# Designing a minibinder for DNA polymerase III subunit chi

The target is DNA polymerase III subunit chi from Gammaproteobacteria.

Target sequence: MTHIDFYILSDDASTARWHFVCRLIDKVTRLGHRVLVTLDDPAEAEHLDELLWTFKPESFIPHTRLPSDTQEQVEITTDLHSEIPLHNHHNVLINLSRVVPTYFSRFERLSEVVIQQPEILKNTREHYSFYRERGYPIQHRNV

Starting binder sequence: MSKNLERDLERLARAVEELVEEKEENGRVAPSTFLYLFFKFSRVGAKYGLIEEMYEIIRDIYEELMKQ

Predicted structure:
Amino acid sequence: MTHIDFYILSDDASTARWHFVCRLIDKVTRLGHRVLVTLDDPAEAEHLDELLWTFKPESFIPHTRLPSDTQEQVEITTDLHSEIPLHNHHNVLINLSRVVPTYFSRFERLSEVVIQQPEILKNTREHYSFYRERGYPIQHRNV
Amino acid sequence: MSKNLERDLERLARAVEELVEEKEENGRVAPSTFLYLFFKFSRVGAKYGLIEEMYEIIRDIYEELMKQ
């Protein structure tokens, strides 16, 4: 059963959210887990791709945007409704989309990263209710 | 060529340009600048199965850097 984490930042800046996402991806990948990151649109996917390229030059977080001919430990997609080849991705889903991906329950963990922006807080409350109503274990982490 | 490869090659090209600019401005390149460039070439080589090609390019860059 998927474990849900809400990482709650006191900051309202989008740059703080992106920086925390990069730190979370770095930590999770160093623990040996595979990561799928879900986003709303291609501009966000390109932004994260660039950030991971430059985040820690010495760490070289292995990543790619889907669709891809190569397998990387971190994959980035805006496809929230299609079946992903999940027999290769069972570990961590980081959802930055306003929509909970339809395939989320195939993952061991789902993380949401929350900043103090009204629209994100609204989406967070909706996602929380969705998980709670279905009996998923939820943990809040003030970071 | 795949879109991911095109993006990563453009990123490598920008990193090389930055190294060249550093040398032109300062007369030298910090060891860390070249070391990080070497790691980026290595990662792209590993990602796309182009290890020999990337090694040849970074070696040529080092040799050109050392001529001056």

All structures and binding outcomes here come from computed models of the complex, not from measurements.

## Helix 2 and the target's F60

Q: Is F39Y, in the binder's second helix, a gain, a loss or neutral for predicted binding relative to the starting design?

A: A loss. Both rings lie against the target's F60, so the contacts do not explain why the added hydroxyl is unwelcome. The starting design remains the template, meaning the best design so far, from which the next candidate is made.

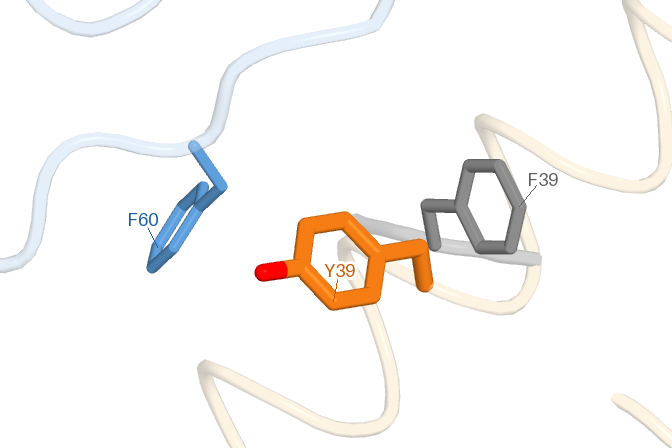
F39Y beside target F60, with the old side chain in gray, the new one in orange and the target in blue. Each close-up shows one of several predicted models, with close polar atoms joined by dashes; the discussion ignores those that don't recur across predictions.

Q: Is F39T, at the same position, a predicted upgrade over the template?

A: No, it is a sideways move, and F39 stays. The small threonine gives up the contact with target F60 and only grazes E58 and S59. The ring at position 39 therefore seems dispensable, even though not every replacement is tolerated.

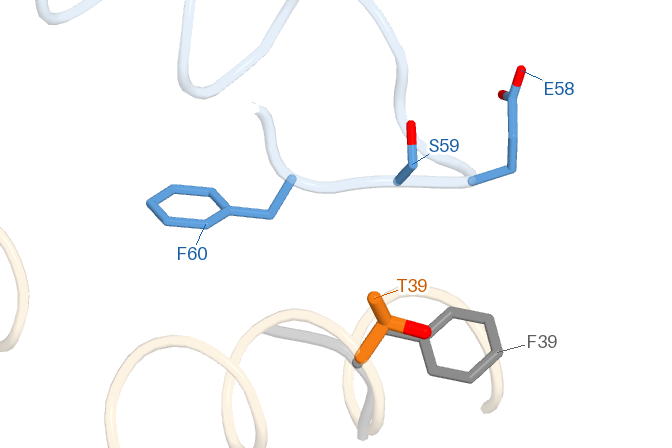
F39T with target E58, S59 and F60.

Q: How does K47H, further along helix 2, compare with the template in predicted affinity?

A: It far outperforms the template and takes its place. The lysine hydrogen-bonds to the backbone of target H63 and rests against E72. Histidine instead settles against target F60 and P62 and hydrogen-bonds to E72. A compact polar ring plausibly suits this spot, where nonpolar rings lie next to a carboxylate.

The binder also shifts on the target. Its N4 trades a hydrogen bond to the backbone of target R65 for one to T70. Its R7 leaves the like-charged target R65 and gains a salt bridge with D49 and a hydrogen bond to the H63 backbone. Some of the benefit may come from this rearrangement.

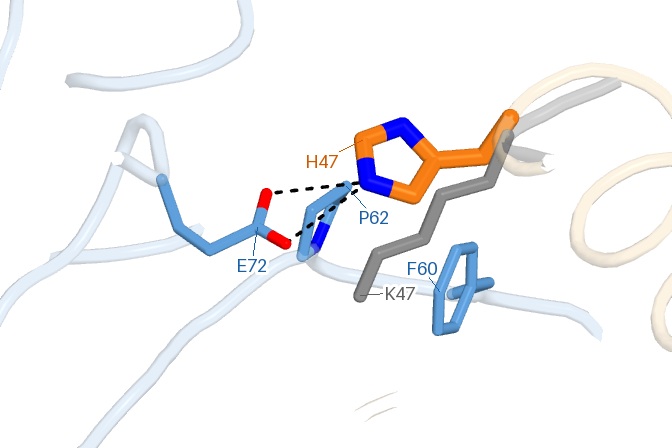
K47H with target F60, P62 and E72, the old binder superimposed on the new pose.

## Around the target's W53 and the loop that follows

Q: Does D8Y, in helix 1, count as a gain, a loss or neutral for modelled binding?

A: A loss. Like the aspartate, tyrosine touches target W53 and F60, and it also reaches H63, hydrogen-bonding to both its backbone and its side chain. However, binder R7 loses its hold on H63, and binder N4 swaps its bond to target T70 for one to the H63 backbone. The larger residue appears to make contacts at its neighbours' expense.

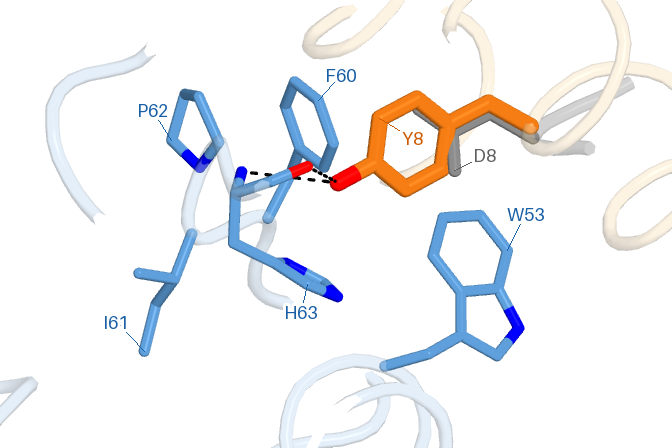
D8Y with target W53, F60, I61, P62 and H63.

Q: Is V44W, in helix 2, an upgrade in expected binding?

A: No, it is a large downgrade. Valine touches both W53 and F60 of the target, whereas tryptophan keeps only F60. Binder D8 also loses contact with F60, and binder K40 loses its hydrogen bond to the target's P57 backbone. The indole is probably too bulky for a space that a small hydrophobic side chain fills well.

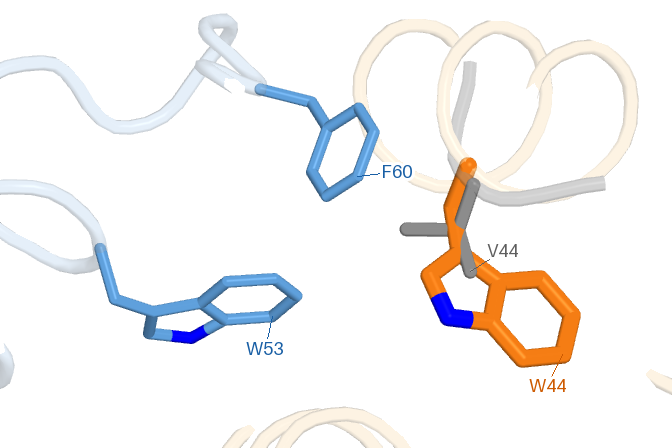
V44W with target W53 and F60.

Q: How does the candidate with Y36I, in helix 2, measure up to the template in computed affinity?

A: It matches the template closely and is not carried forward. Isoleucine lies against target P57 and E58 just as tyrosine does, which suggests that neither the aromatic ring nor its hydroxyl is needed to cover this part of the loop.

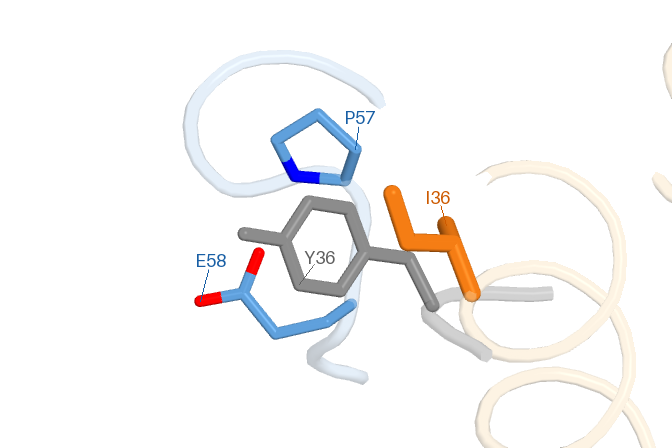
Y36I with target P57 and E58.

Q: Back in helix 1, which label fits the predicted effect of D8T: gain, loss or neutral?

A: Loss. Threonine keeps the contacts with target W53 and F60, but binder R7 again lets go of target H63, and binder K40 loses its bond to the target's P57 backbone. Since a large and a small uncharged replacement both disturb R7, the aspartate's negative charge may help to position that neighbouring arginine.

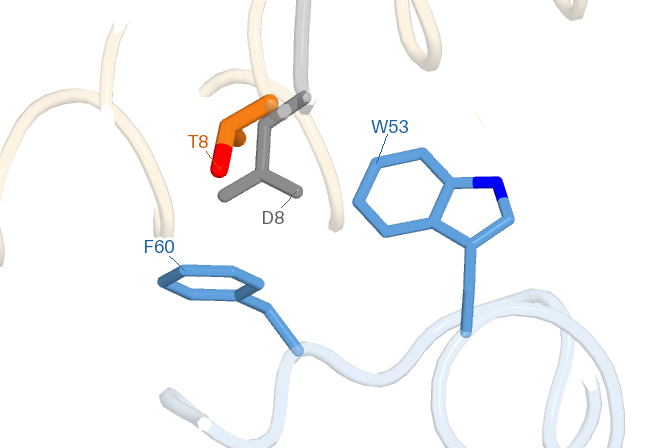
D8T with target W53 and F60.

Q: Does Y36R, in helix 2, upgrade the template's predicted binding?

A: No, it makes little difference, and Y36 stays. Arginine rests on the same target residues, P57 and E58, without forming a salt bridge to the glutamate. Aromatic, aliphatic and charged side chains fare alike here, so simple surface contact may be all this position supplies.

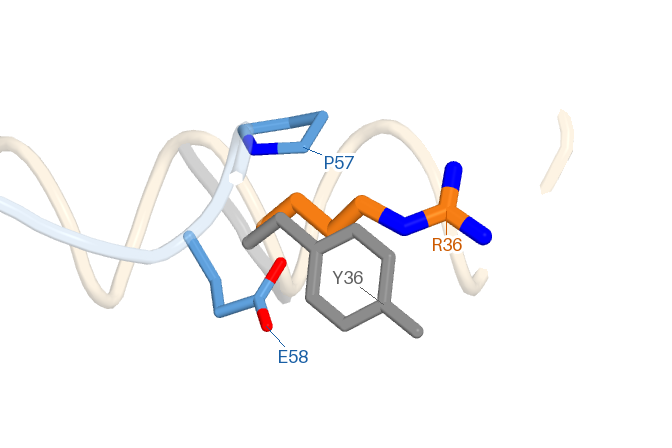
Y36R with target P57 and E58.

## Helix 2 along the target's loops

Q: Where does Y48L, in helix 2, stand against the template in modelled affinity?

A: It falls far short. The tyrosine only brushes target F60 and E72, and leucine makes no lasting contact with the target. Binder D8 also comes away from target W53. These modest changes do not account for so large a drop, a reminder that a lightly engaged residue can still matter.

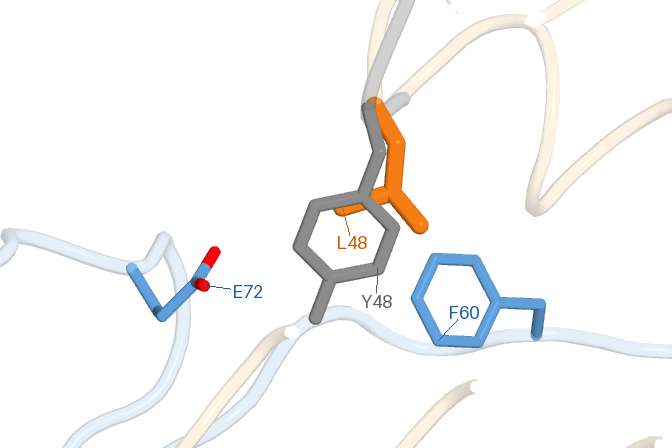
Y48L with target F60 and E72.

Q: Is K40E, also in helix 2, a gain, a loss or neutral for predicted binding?

A: A large loss. In the template, the lysine lies along target W53 and P57 and hydrogen-bonds to the backbone of W53, P57 and S59. With glutamate, the binder cannot be placed reliably on the target, so there are no new contacts to interpret. Lysine can donate hydrogen bonds to backbone carbonyls, whereas a carboxylate cannot and would probably be repelled by them.

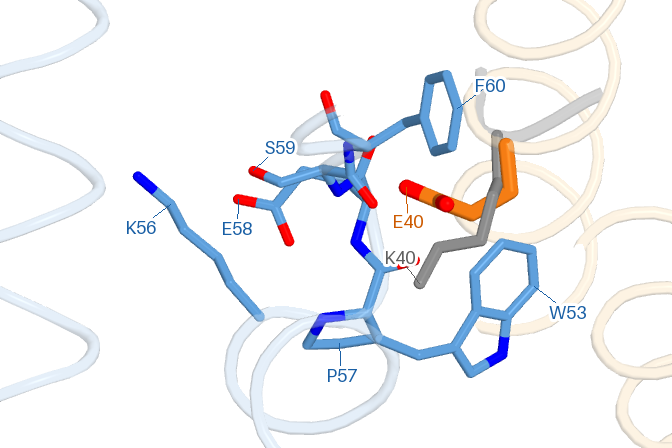
K40E superimposed on the template's pose, with target W53 and K56 through F60.

Q: Is K40P an upgrade over the template in computed binding?

A: No, it is a steep downgrade, and again the model yields no trustworthy arrangement of the complex. Proline has neither lysine's reach nor its amino group, and it may also distort helix 2. Both mutations at this position remove the donor that engages the target's backbone, which is a likely shared cause.

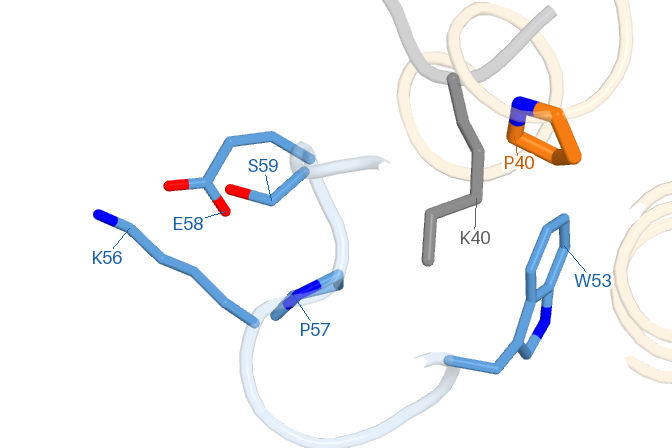
K40P superimposed on the template's pose, with target W53 and K56 through S59.

Q: How does Y48K compare with the template in expected affinity?

A: It falls well below the template. Lysine turns tyrosine's light touch on target E72 into a salt bridge, but helix 1 loses contacts: binder N4 with target T64, binder R7 with target H63, and binder D8 with target W53. As both leucine and lysine fare badly, the tyrosine may support the binder's own shape or its seating on the target, though the contacts do not establish this.

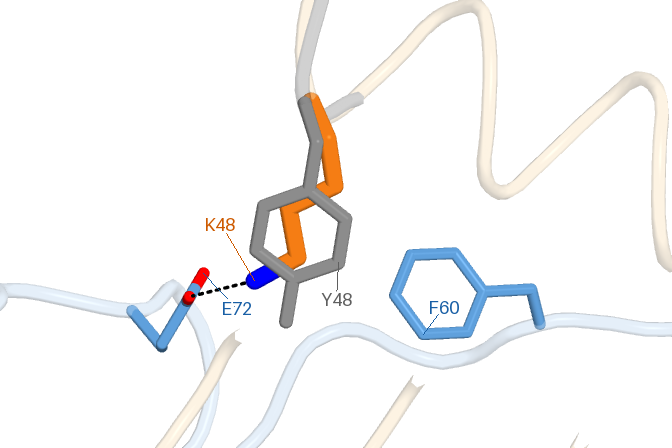
Y48K with target F60 and E72.

## Helix 1 and the target's W53

Q: Would you label A15L, in helix 1, a gain, a loss or neutral for modelled binding?

A: A gain, and this candidate becomes the template, now carrying K47H+A15L. Alanine has no stable contact with the target, while leucine reaches W53. Binder D8 loses its contact with that ring, and binder N4 and K40 add packing against target T64 and S59, respectively. The longer nonpolar side chain probably helps by covering more of the indole.

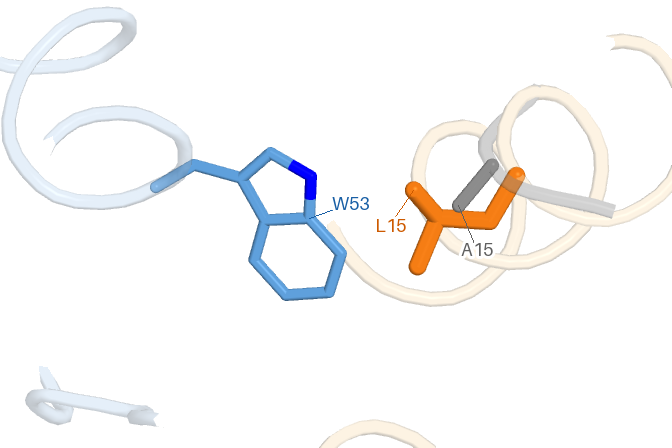
A15L with target W53.

Q: Is L12V, about one helical turn earlier, a predicted upgrade over this template?

A: No, it is a downgrade. Both side chains touch target W53, but valine is shorter and less suited to a helix, so it may fit the ring less snugly. Binder Y36 loses contact with target E58, and binder K40 its packing against target S59. New hydrogen bonds from binder K3 and R7 apparently do not compensate.

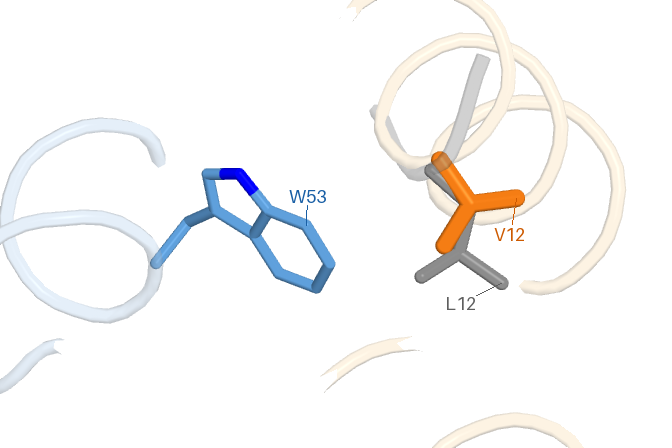
L12V with target W53.

## Polar contacts with the target's strand and loops

Q: How does N4K, near the start of helix 1, fare against the template in predicted affinity?

A: It falls short by a wide margin. Asparagine hydrogen-bonds to target T64 and T70. Lysine gives up both bonds, instead bonding to the H63 backbone and lying against H63, T64 and E72. Binder R7 leaves target H63 and forms salt bridges with E46 and E50. The short amide seems better matched to the threonines, while the long lysine may compete with R7 for H63.

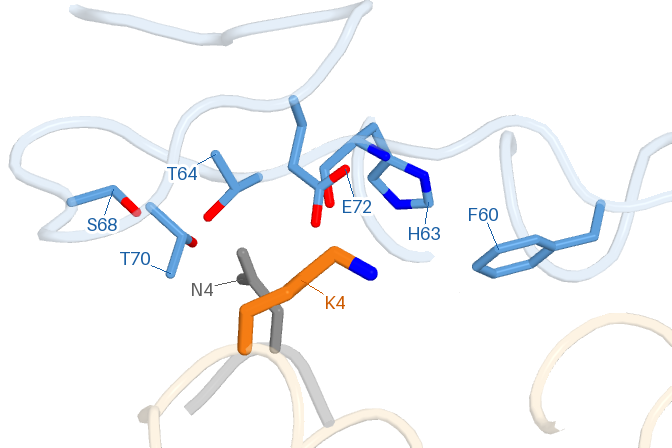
N4K with nearby target residues, including H63, T64, T70 and E72.

Q: Is R43H, in helix 2, a gain, a loss or neutral for computed binding?

A: Neutral, so R43 stays. Histidine preserves arginine's hydrogen bond to the backbone of target E58 and its contact with F60, and also touches S59. Either side chain seems able to offer a hydrogen-bond donor together with a flat surface for packing.

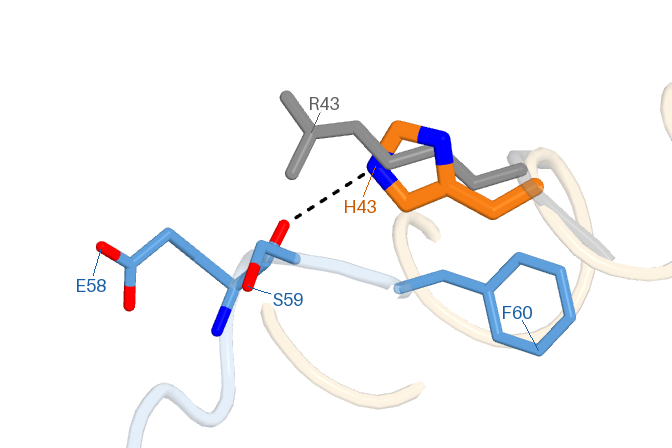
R43H with target E58, S59 and F60.

## What the target wants from a binder

The best design overall is K47H+A15L, which has a confidently modelled interface and is predicted to bind far better than the starting design.

Final binder sequence: MSKNLERDLERLARLVEELVEEKEENGRVAPSTFLYLFFKFSRVGAHYGLIEEMYEIIRDIYEELMKQ

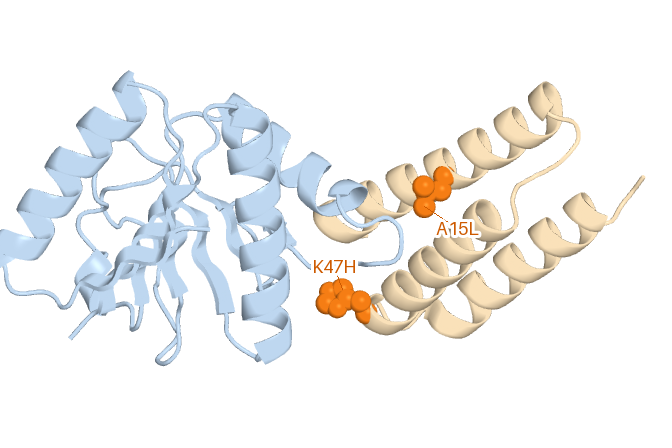
The final complex, with the target in pale blue, the binder in pale orange and the mutated side chains L15 and H47 as orange spheres.

The predictions favor well-fitted nonpolar cover for the target's W53 and F60. Leucines at binder positions 12 and 15 meet W53, and a small valine at 44 touches both rings. Histidine at 47 lies against target F60 and P62 while hydrogen-bonding to E72.

Around this core, they favor lysine at binder position 40 to bond with the target's backbone, and asparagine at 4 for target T64 and T70. Aspartate at 8 and tyrosine at 48 are worth keeping, although their roles may be indirect. Binder R7 and R11 form salt bridges with target D49, but no candidate tests them directly. There is more freedom at position 36, which accepts isoleucine or arginine, and at 43, which accepts histidine. In the starting design, position 39 tolerates threonine but not tyrosine.

The predictions argue against a bulky residue at 44, a shorter one at 12, and glutamate or proline at 40. They also warn against adding hydrogen bonds or salt bridges at the expense of the contacts that binder N4 and R7 make with the target's H63, T64 and T70.